The starting design was a nanobody (VHH) of 118 residues, modelled against the FKBP-type peptidyl-prolyl isomerase domain of trigger factor from Ehrlichia chaffeensis. All structures and outcomes described here came from computation, not from measurement.

Target sequence: SDKLVIDYQNKIKGKILRGGSAKDFVLVLGKGVALREFEDQLIGMKVGESKTFPLTFPNDYGMVHLAGKTTDMSVTVKSVYVMKGM

Starting nanobody: QVQLVETGGGLVQPGGSLKLSCAASGSSFRNLLMGWYRQAPGKQRELVATMSGFGYRKSEDSVKGRFTISRDNAKNTVYLQMNSLKPEDTAVYYCNAIDLRRDLKEYWGQGTQVTVSS

Predicted structure:
Amino acid sequence: SDKLVIDYQNKIKGKILRGGSAKDFVLVLGKGVALREFEDQLIGMKVGESKTFPLTFPNDYGMVHLAGKTTDMSVTVKSVYVMKGM
Amino acid sequence: QVQLVETGGGLVQPGGSLKLSCAASGSSFRNLLMGWYRQAPGKQRELVATMSGFGYRKSEDSVKGRFTISRDNAKNTVYLQMNSLKPEDTAVYYCNAIDLRRDLKEYWGQGTQVTVSS
Repeated sequence: SDKLVIDYQNKIKGKILRGGSAKDFVLVLGKGVALREFEDQLIGMKVGESKTFPLTFPNDYGMVHLAGKTTDMSVTVKSVYVMKGM
Repeated sequence: QVQLVETGGGLVQPGGSLKLSCAASGSSFRNLLMGWYRQAPGKQRELVATMSGFGYRKSEDSVKGRFTISRDNAKNTVYLQMNSLKPEDTAVYYCNAIDLRRDLKEYWGQGTQVTVSS
């Protein structure tokens, strides 16, 4: 599994959502850390690359400010590590 | 060097509710994948639910709709709300943390007993 360190930010109509952003967030792909749709968008991204895409959160999502919403998710990949057998 | 302390267990009648708490210390809570496991007498420890600092939640099919994991990052605490409790939910419930920054190092709490008895 790959480990990524990312910055991310969720916006609706240009406004940053409370609790919907982080810097230096650690994401281990395939370990139940993030929505599959979010993880799929990160496949193939390189260090320093940024991407913005719509992301729809389930109605029962664990952050109430995001639950049931479709946001403009922006992500920047800060680091990529391979965690095989380590 | 993550320490986890569970509270909230007890004796409850079938159909009742309990809320478990787990306070975490010693590391950045945001980068901990928090979870609840349970172990019934004579059975292997099993996953109940997890929740990441990203807000993504997963729970086992046997507890879906009845148990809800949540976390309060300001208090470094994860919760398990258990509703519609059944006798088969009787177990010791353990808090678990996986430190995503430290190659998935795992930490466990001491456990809290939940007993569902008619």

Residues are numbered sequentially along each chain, not by an antibody scheme. All three of the binder's CDR loops met the target. In CDR2, Phe54 sat among the target's Tyr8, Phe25, Ala34, Phe38 and Met73, while Tyr56 lay against the loop running from Gly32 to Leu35 and against Tyr61. In CDR1, Arg30 and Asn31 hydrogen-bonded to the target's backbone at Lys23 and Val26, respectively. CDR3 rested Leu100, Arg101 and Leu104 on a largely nonpolar surface that included the target's Val26 and Val28.

Each round mutated the template, meaning the best design up to that point, and was compared with it.

## Round 1: position 53

With aspartate in place of the binder's Gly53, predicted engagement of the target fell sharply. The glycine had only grazed the target's Phe25 and Met63, and the variant could not be placed with confidence. A carboxylate is costly to bury beside nonpolar groups, and the loop may also have needed glycine's flexibility. The mutation was discarded.

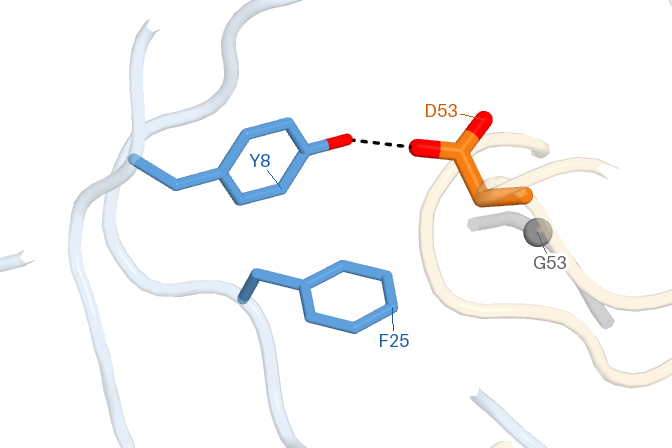
Aspartate in place of Gly53 near the target's Tyr8 and Phe25, with the old side chain in gray, the new one in orange and target residues in blue. The close-ups each come from a single predicted structure, whose polar contacts are dashed; some don't hold up in repeat predictions, and the text doesn't count them.

## Round 2: positions 98 and 101

Introducing leucine in place of Ile98 and glutamate in place of Arg101 increased the binder's predicted affinity. Neither residue at position 98 made steady contact. Glu101 packed against the target's Val26, as arginine had, and added a hydrogen bond from its own backbone to the target's Lys3. A negative charge may suit the neighborhood of a lysine, although neither mutation was tested alone. Both entered the template.

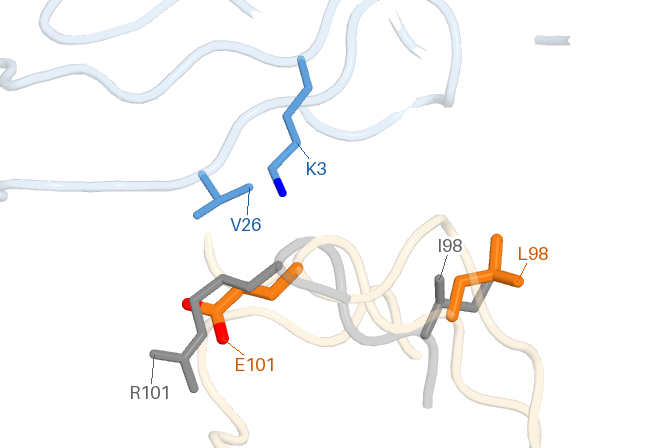
Glutamate in place of Arg101 and leucine in place of Ile98, with the target's Lys3 and Val26.

## Round 3: position 33

In terms of predicted binding, tyrosine in place of the binder's Leu33 was a long step backward. Leucine had brushed the target's Lys31 and Gly32, whereas tyrosine packed on Gly32 and hydrogen-bonded to its backbone. Elsewhere, however, the binder's Tyr56 lost the target's Val33, and its Leu104 lost Val28. The local gain apparently came at the expense of the wider fit, and leucine stayed.

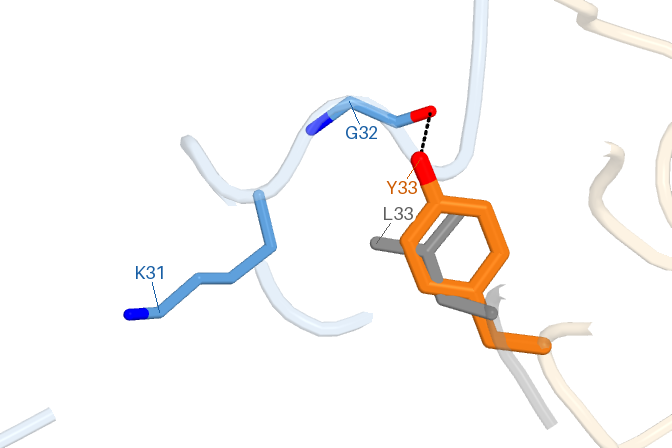
Tyrosine in place of Leu33, beside the target's Lys31 and Gly32.

## Round 4: positions 52 and 56

Proline in place of Ser52, together with asparagine in place of Tyr56, greatly reduced predicted engagement. No reliable pose emerged. Proline lacks the hydroxyl with which serine had bonded to the backbone of the target's Val33, and asparagine offers much less surface than the ring that had covered Gly32 to Leu35 and Tyr61. Either loss might have been enough, and neither mutation was kept.

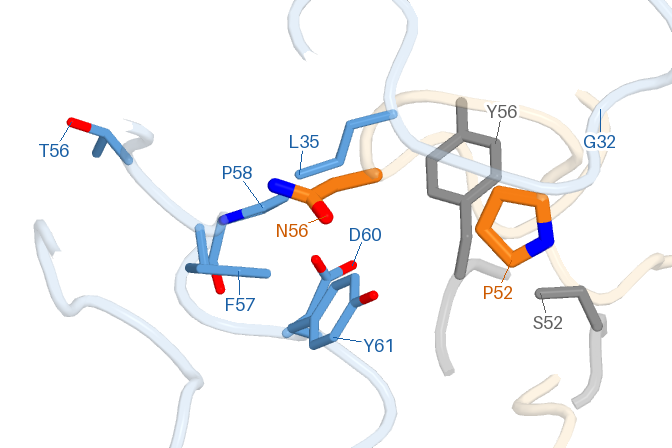
Proline in place of Ser52 and asparagine in place of Tyr56, overlaid on the template's pose near the target's Gly32, Leu35 and Tyr61.

## Round 5: positions 31 and 33

Introducing lysine in place of Asn31 and threonine in place of Leu33 markedly decreased the binder's predicted affinity. Asparagine had rested on the target's Val26, and leucine at the edge of its Lys31 and Gly32. The variant's position was uncertain, so the cause was unresolved, though a long, charged side chain may fit poorly against a valine. The template stood.

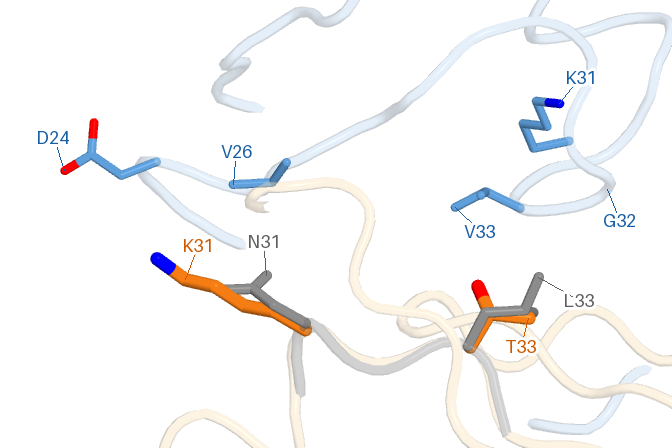
Lysine in place of Asn31 and threonine in place of Leu33, overlaid on the template's pose near the target's Asp24, Val26, Lys31 and Gly32.

## Round 6: position 104

For predicted binding, lysine in place of the binder's Leu104 was a major setback. Leucine had nestled against the target's Val28, Lys31 and Met83, and without it the complex had no convincing arrangement. This patch probably favors a nonpolar side chain, and the target's Lys31 could also repel a second positive charge. Leucine was retained.

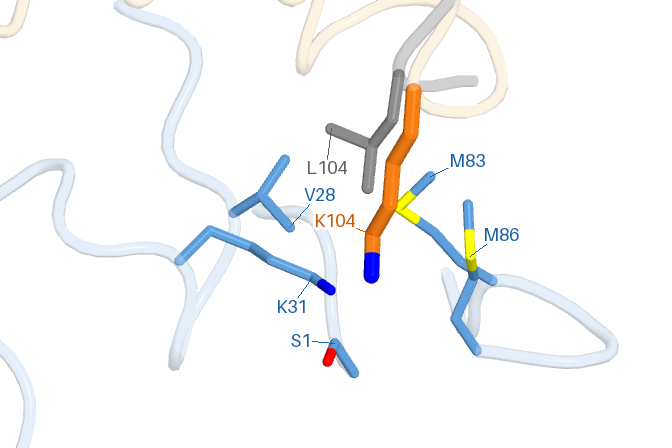
Lysine in place of Leu104, overlaid on the template's pose near the target's Val28, Lys31 and Met83.

## Round 7: positions 54 and 55

With serine in place of Phe54 and tyrosine in place of Gly55, predicted engagement dropped steeply. Phenylalanine had occupied the pocket lined by the target's Tyr8, Phe25, Ala34 and Phe38, while glycine had made a backbone-to-backbone hydrogen bond with its Gly62. The variant could not be confidently positioned. Serine would leave the pocket largely empty, and tyrosine might crowd the close backbone approach. Both were dropped.

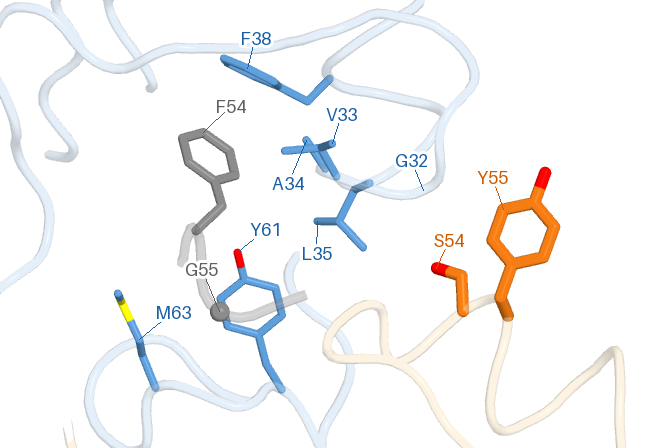
Serine in place of Phe54 and tyrosine in place of Gly55, overlaid on the template's pose near the target's Ala34, Phe38 and Tyr61.

## Round 8: position 54

Introducing methionine in place of the binder's Phe54 greatly increased its predicted affinity. Methionine touched the same target residues, Tyr8, Phe25, Ala34 and Phe38, and kept the backbone hydrogen bond to Tyr61. The binder's Tyr56 gained its own backbone bond to Tyr61, while Glu101 lost contact with the target's Val26.

These small shifts did not fully explain so large a gain. Plausibly, a flexible hydrophobic chain fitted the pocket more comfortably than a rigid ring and let the loop settle. Met54 joined the template.

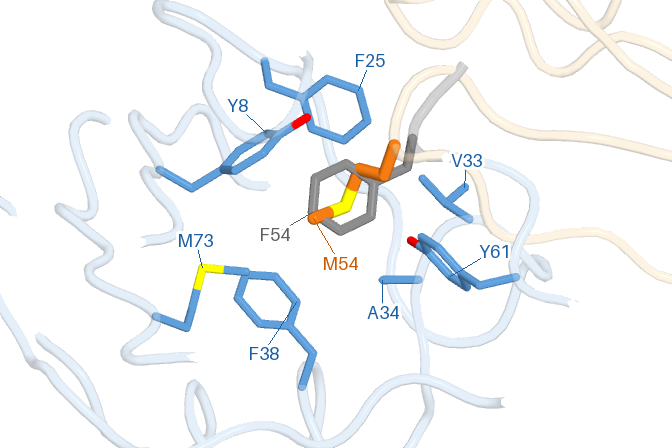
Methionine in place of Phe54, among the target's Tyr8, Phe25, Ala34, Phe38 and Tyr61.

## Round 9: positions 31 and 104

In terms of predicted binding, serine in place of Asn31 with proline in place of Leu104 was far inferior to the template. Serine lost asparagine's hydrogen bond to the backbone of the target's Val26 and hardly reached that residue. Proline gave up leucine's contacts with the target's Val28, Lys31, Met83 and Met86. Although the binder's Glu101 regained Val26, its Leu100 came away from Val26 and Val33, suggesting that CDR3 had shifted. The pair was rejected.

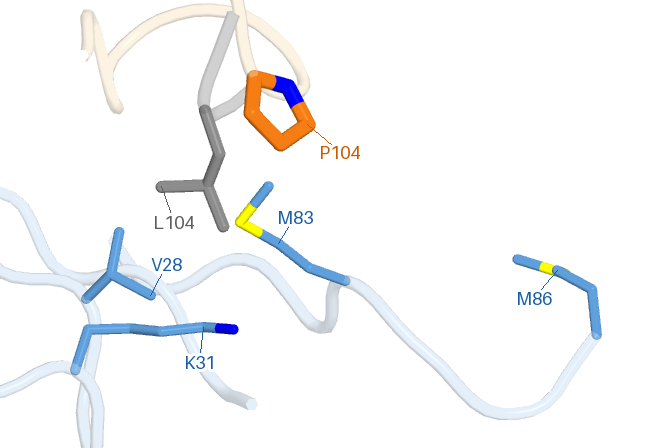
Proline in place of Leu104, with the target's Val28, Lys31, Met83 and Met86.

## Round 10: positions 53 and 100

Leucine in place of Gly53, combined with tyrosine in place of Leu100, severely reduced predicted engagement and left the pose in doubt. Glycine had lain close to the target's Tyr8 and Phe25, and Leu100 had covered its Val26, Val28 and Val33. Alongside round 1, this suggested that position 53 had little room for any side chain, though the bulkier tyrosine may have contributed. Neither was adopted.

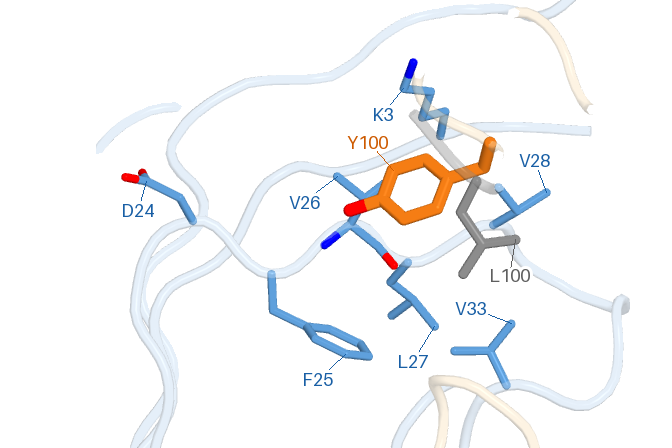
Tyrosine in place of Leu100, overlaid on the template's pose near the target's Val26, Val28 and Val33.

## Round 11: positions 31 and 52

Introducing methionine in place of Asn31 and lysine in place of Ser52 strongly decreased the binder's predicted affinity. The original short, polar side chains had bonded to the target's backbone at Val26 and Val33, respectively. The variant had no dependable pose, perhaps because methionine cannot replace an amide's hydrogen bonding and lysine is much longer than serine. The template was unchanged.

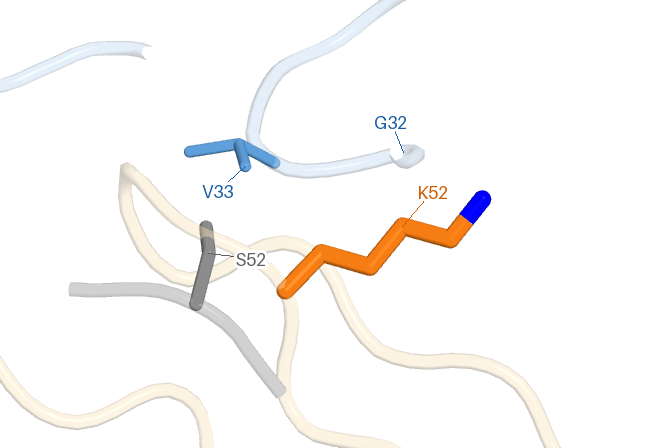
Lysine in place of Ser52, with the target's Gly32 and Val33.

## Round 12: positions 52 and 103

As to predicted binding, isoleucine in place of Ser52 with arginine in place of Asp103 was a large step backward. The model could not place the variant reliably. Isoleucine removed the hydroxyl that had bonded to the target's Val33, and arginine reversed the charge at a position that had skimmed its Lys3 and Met83. Both changes were plausible liabilities, and both were discarded.

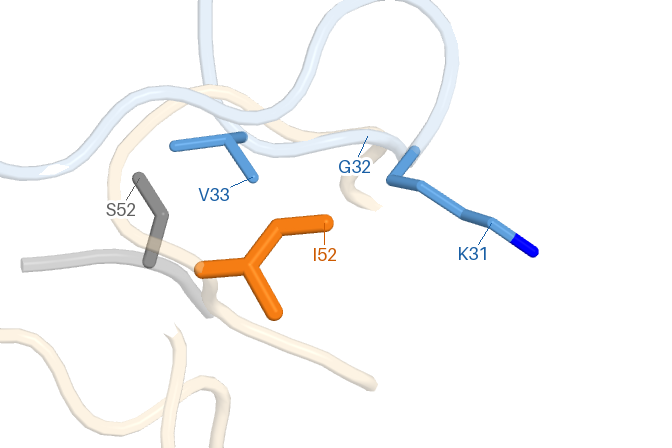
Isoleucine in place of Ser52, overlaid on the template's pose near the target's Lys31, Gly32 and Val33.

## Round 13: positions 51 and 55

With phenylalanine in place of Met51 and methionine in place of Gly55, predicted engagement was much reduced. Both original residues had met the target's Gly62, the first by packing and the second through its backbone. As in round 7, a variant with a side chain at position 55 lacked a credible pose, hinting at tight space, although each time a second mutation was present. Neither change was carried forward.

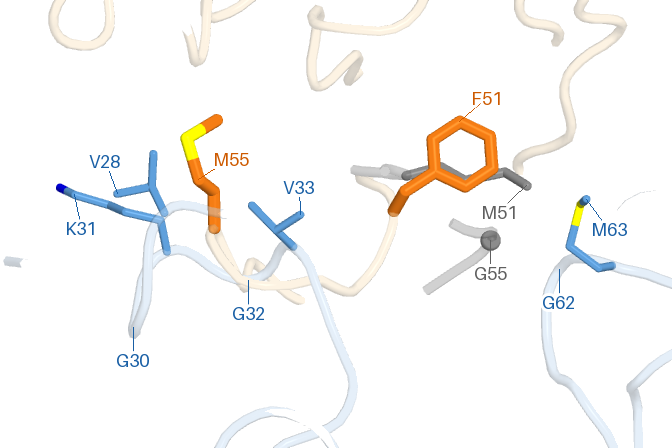
Phenylalanine in place of Met51 and methionine in place of Gly55, overlaid on the template's pose near the target's Val33, Gly62 and Met63.

## Round 14: positions 28 and 30

Introducing threonine in place of Ser28 and isoleucine in place of Arg30 increased the binder's predicted affinity. Position 28 had no lasting contact before or after. Isoleucine gave up arginine's hydrogen bond to the backbone of the target's Lys23 but still packed on Phe25. A compact hydrocarbon may suit that aromatic surface better, though the two mutations were not separated. Both passed into the template.

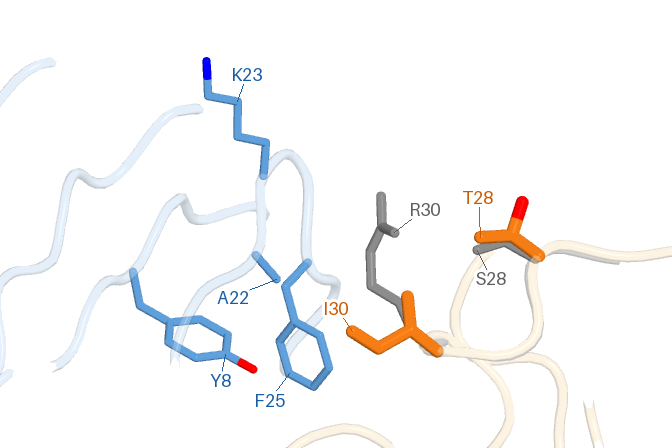
Isoleucine in place of Arg30 and threonine in place of Ser28, with the target's Tyr8, Ala22, Lys23 and Phe25.

## Round 15: positions 52 and 56

In terms of predicted binding, methionine in place of Ser52 with phenylalanine in place of Tyr56 fell far below the template. No trustworthy pose was found. Phenylalanine preserved the ring that had lain on the target's Gly32 to Leu35 and Tyr61, whereas methionine could not reproduce serine's bond to Val33. Suspicion therefore fell on position 52, without clearing the loss of tyrosine's hydroxyl. Both were set aside.

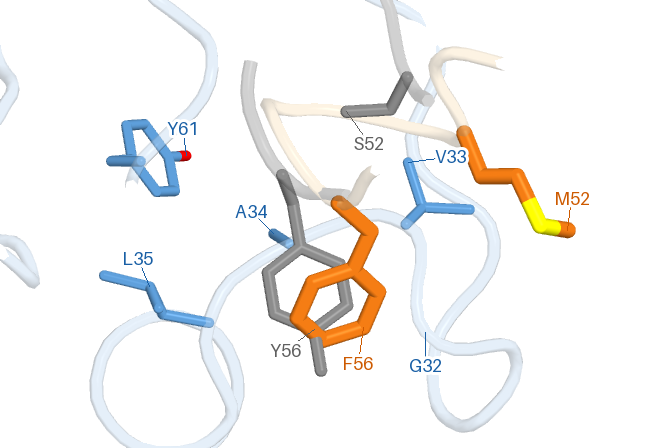
Methionine in place of Ser52 and phenylalanine in place of Tyr56, with the target's Gly32, Val33, Leu35 and Tyr61.

## Round 16: positions 57 and 101

Threonine in place of Arg57, together with isoleucine in place of Glu101, reduced predicted engagement. Arginine had hydrogen-bonded to the backbone of the target's Asp60 and packed on Gly62, but the shorter threonine only brushed them. Ile101 kept the bond to the target's Lys3, which used the binder's backbone. Lost reach at position 57 was the visible change, though removing glutamate's charge may also have mattered. The template was kept.

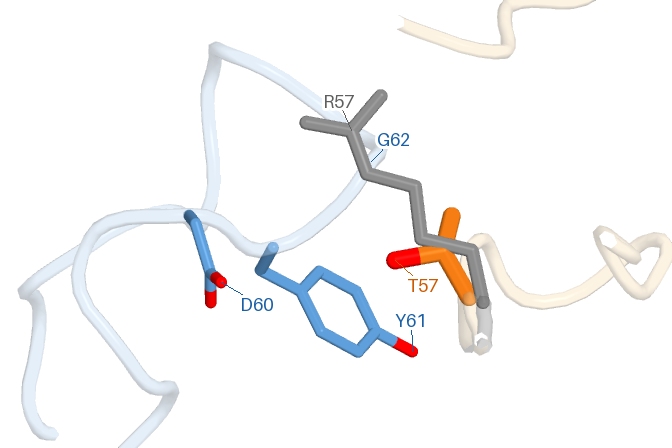
Threonine in place of Arg57, near the target's Asp60, Tyr61 and Gly62.

## Round 17: position 54

Introducing tryptophan in place of the binder's Met54 sharply decreased its predicted affinity. Tryptophan preserved methionine's contacts and also packed on the target's Leu35, Leu55, Phe57 and Tyr61, but the binder's Asn31 lost a hydrogen bond to the backbone of the target's Asp24. The large, rigid ring may have entered the pocket only by disturbing the surrounding fit. Methionine remained.

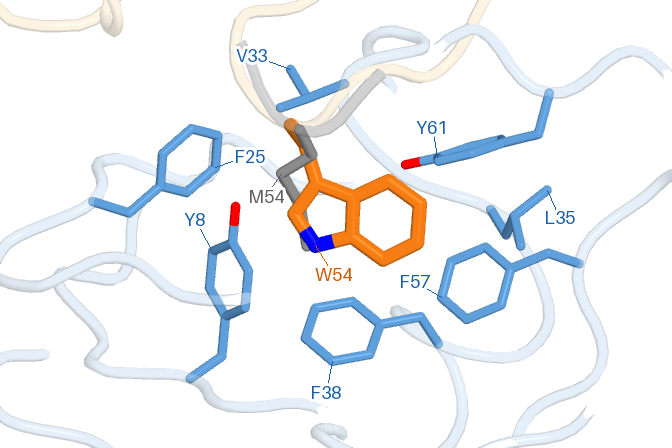
Tryptophan in place of Met54, among the target's Tyr8, Phe25, Leu35, Phe38, Phe57 and Tyr61.

## The resulting design and its interface

The best design was the template from round 14, carrying Thr28, Ile30, Met54, Leu98 and Glu101. It was predicted to bind far better than the starting nanobody, and its interface was modelled with confidence.

Final sequence: QVQLVETGGGLVQPGGSLKLSCAASGSTFINLLMGWYRQAPGKQRELVATMSGMGYRKSEDSVKGRFTISRDNAKNTVYLQMNSLKPEDTAVYYCNALDLERDLKEYWGQGTQVTVSS

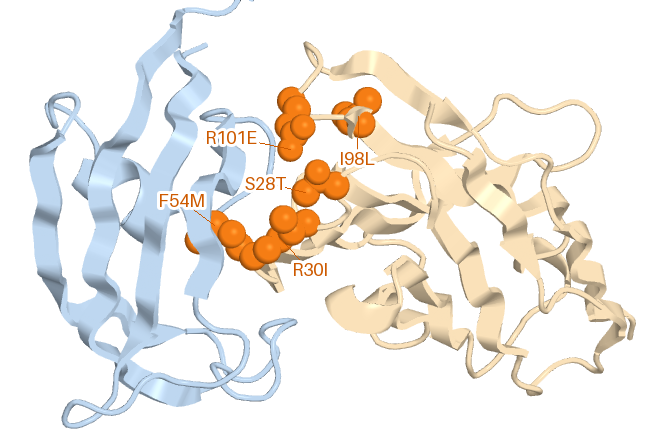
The whole final complex, with the target in pale blue, the binder in pale orange and the side chains that differ from the start as orange spheres.

The predictions favored an interface centered on CDR2, with a flexible, medium-sized hydrophobic residue at position 54 in the pocket formed by the target's Tyr8, Phe25, Ala34 and Phe38. Methionine outperformed both phenylalanine and tryptophan there. Around it, the favored binder kept a small hydrogen-bonding serine at 52, glycines at 53 and 55, an aromatic Tyr56 across the target's Gly32 to Leu35 loop, and a long Arg57 reaching the backbone of Asp60. Most of these surrounding preferences were inferred from paired mutations and were less certain.

On the flanks, the predictions favored the binder's Asn31 bonding to the target's backbone at Asp24 and Val26, Ile30 resting on Phe25, and leucines at 100 and 104 covering the target's valines and Met83. Glu101, near the target's Lys3, was also part of the best combination. They disfavored charge at binder positions 53 and 104, tyrosine at 33, and every pair that replaced Ser52, Gly55 or Asn31. Above all, they argued against adding bulk simply to gain contacts, since a side chain that touched more of the target could still lower predicted binding.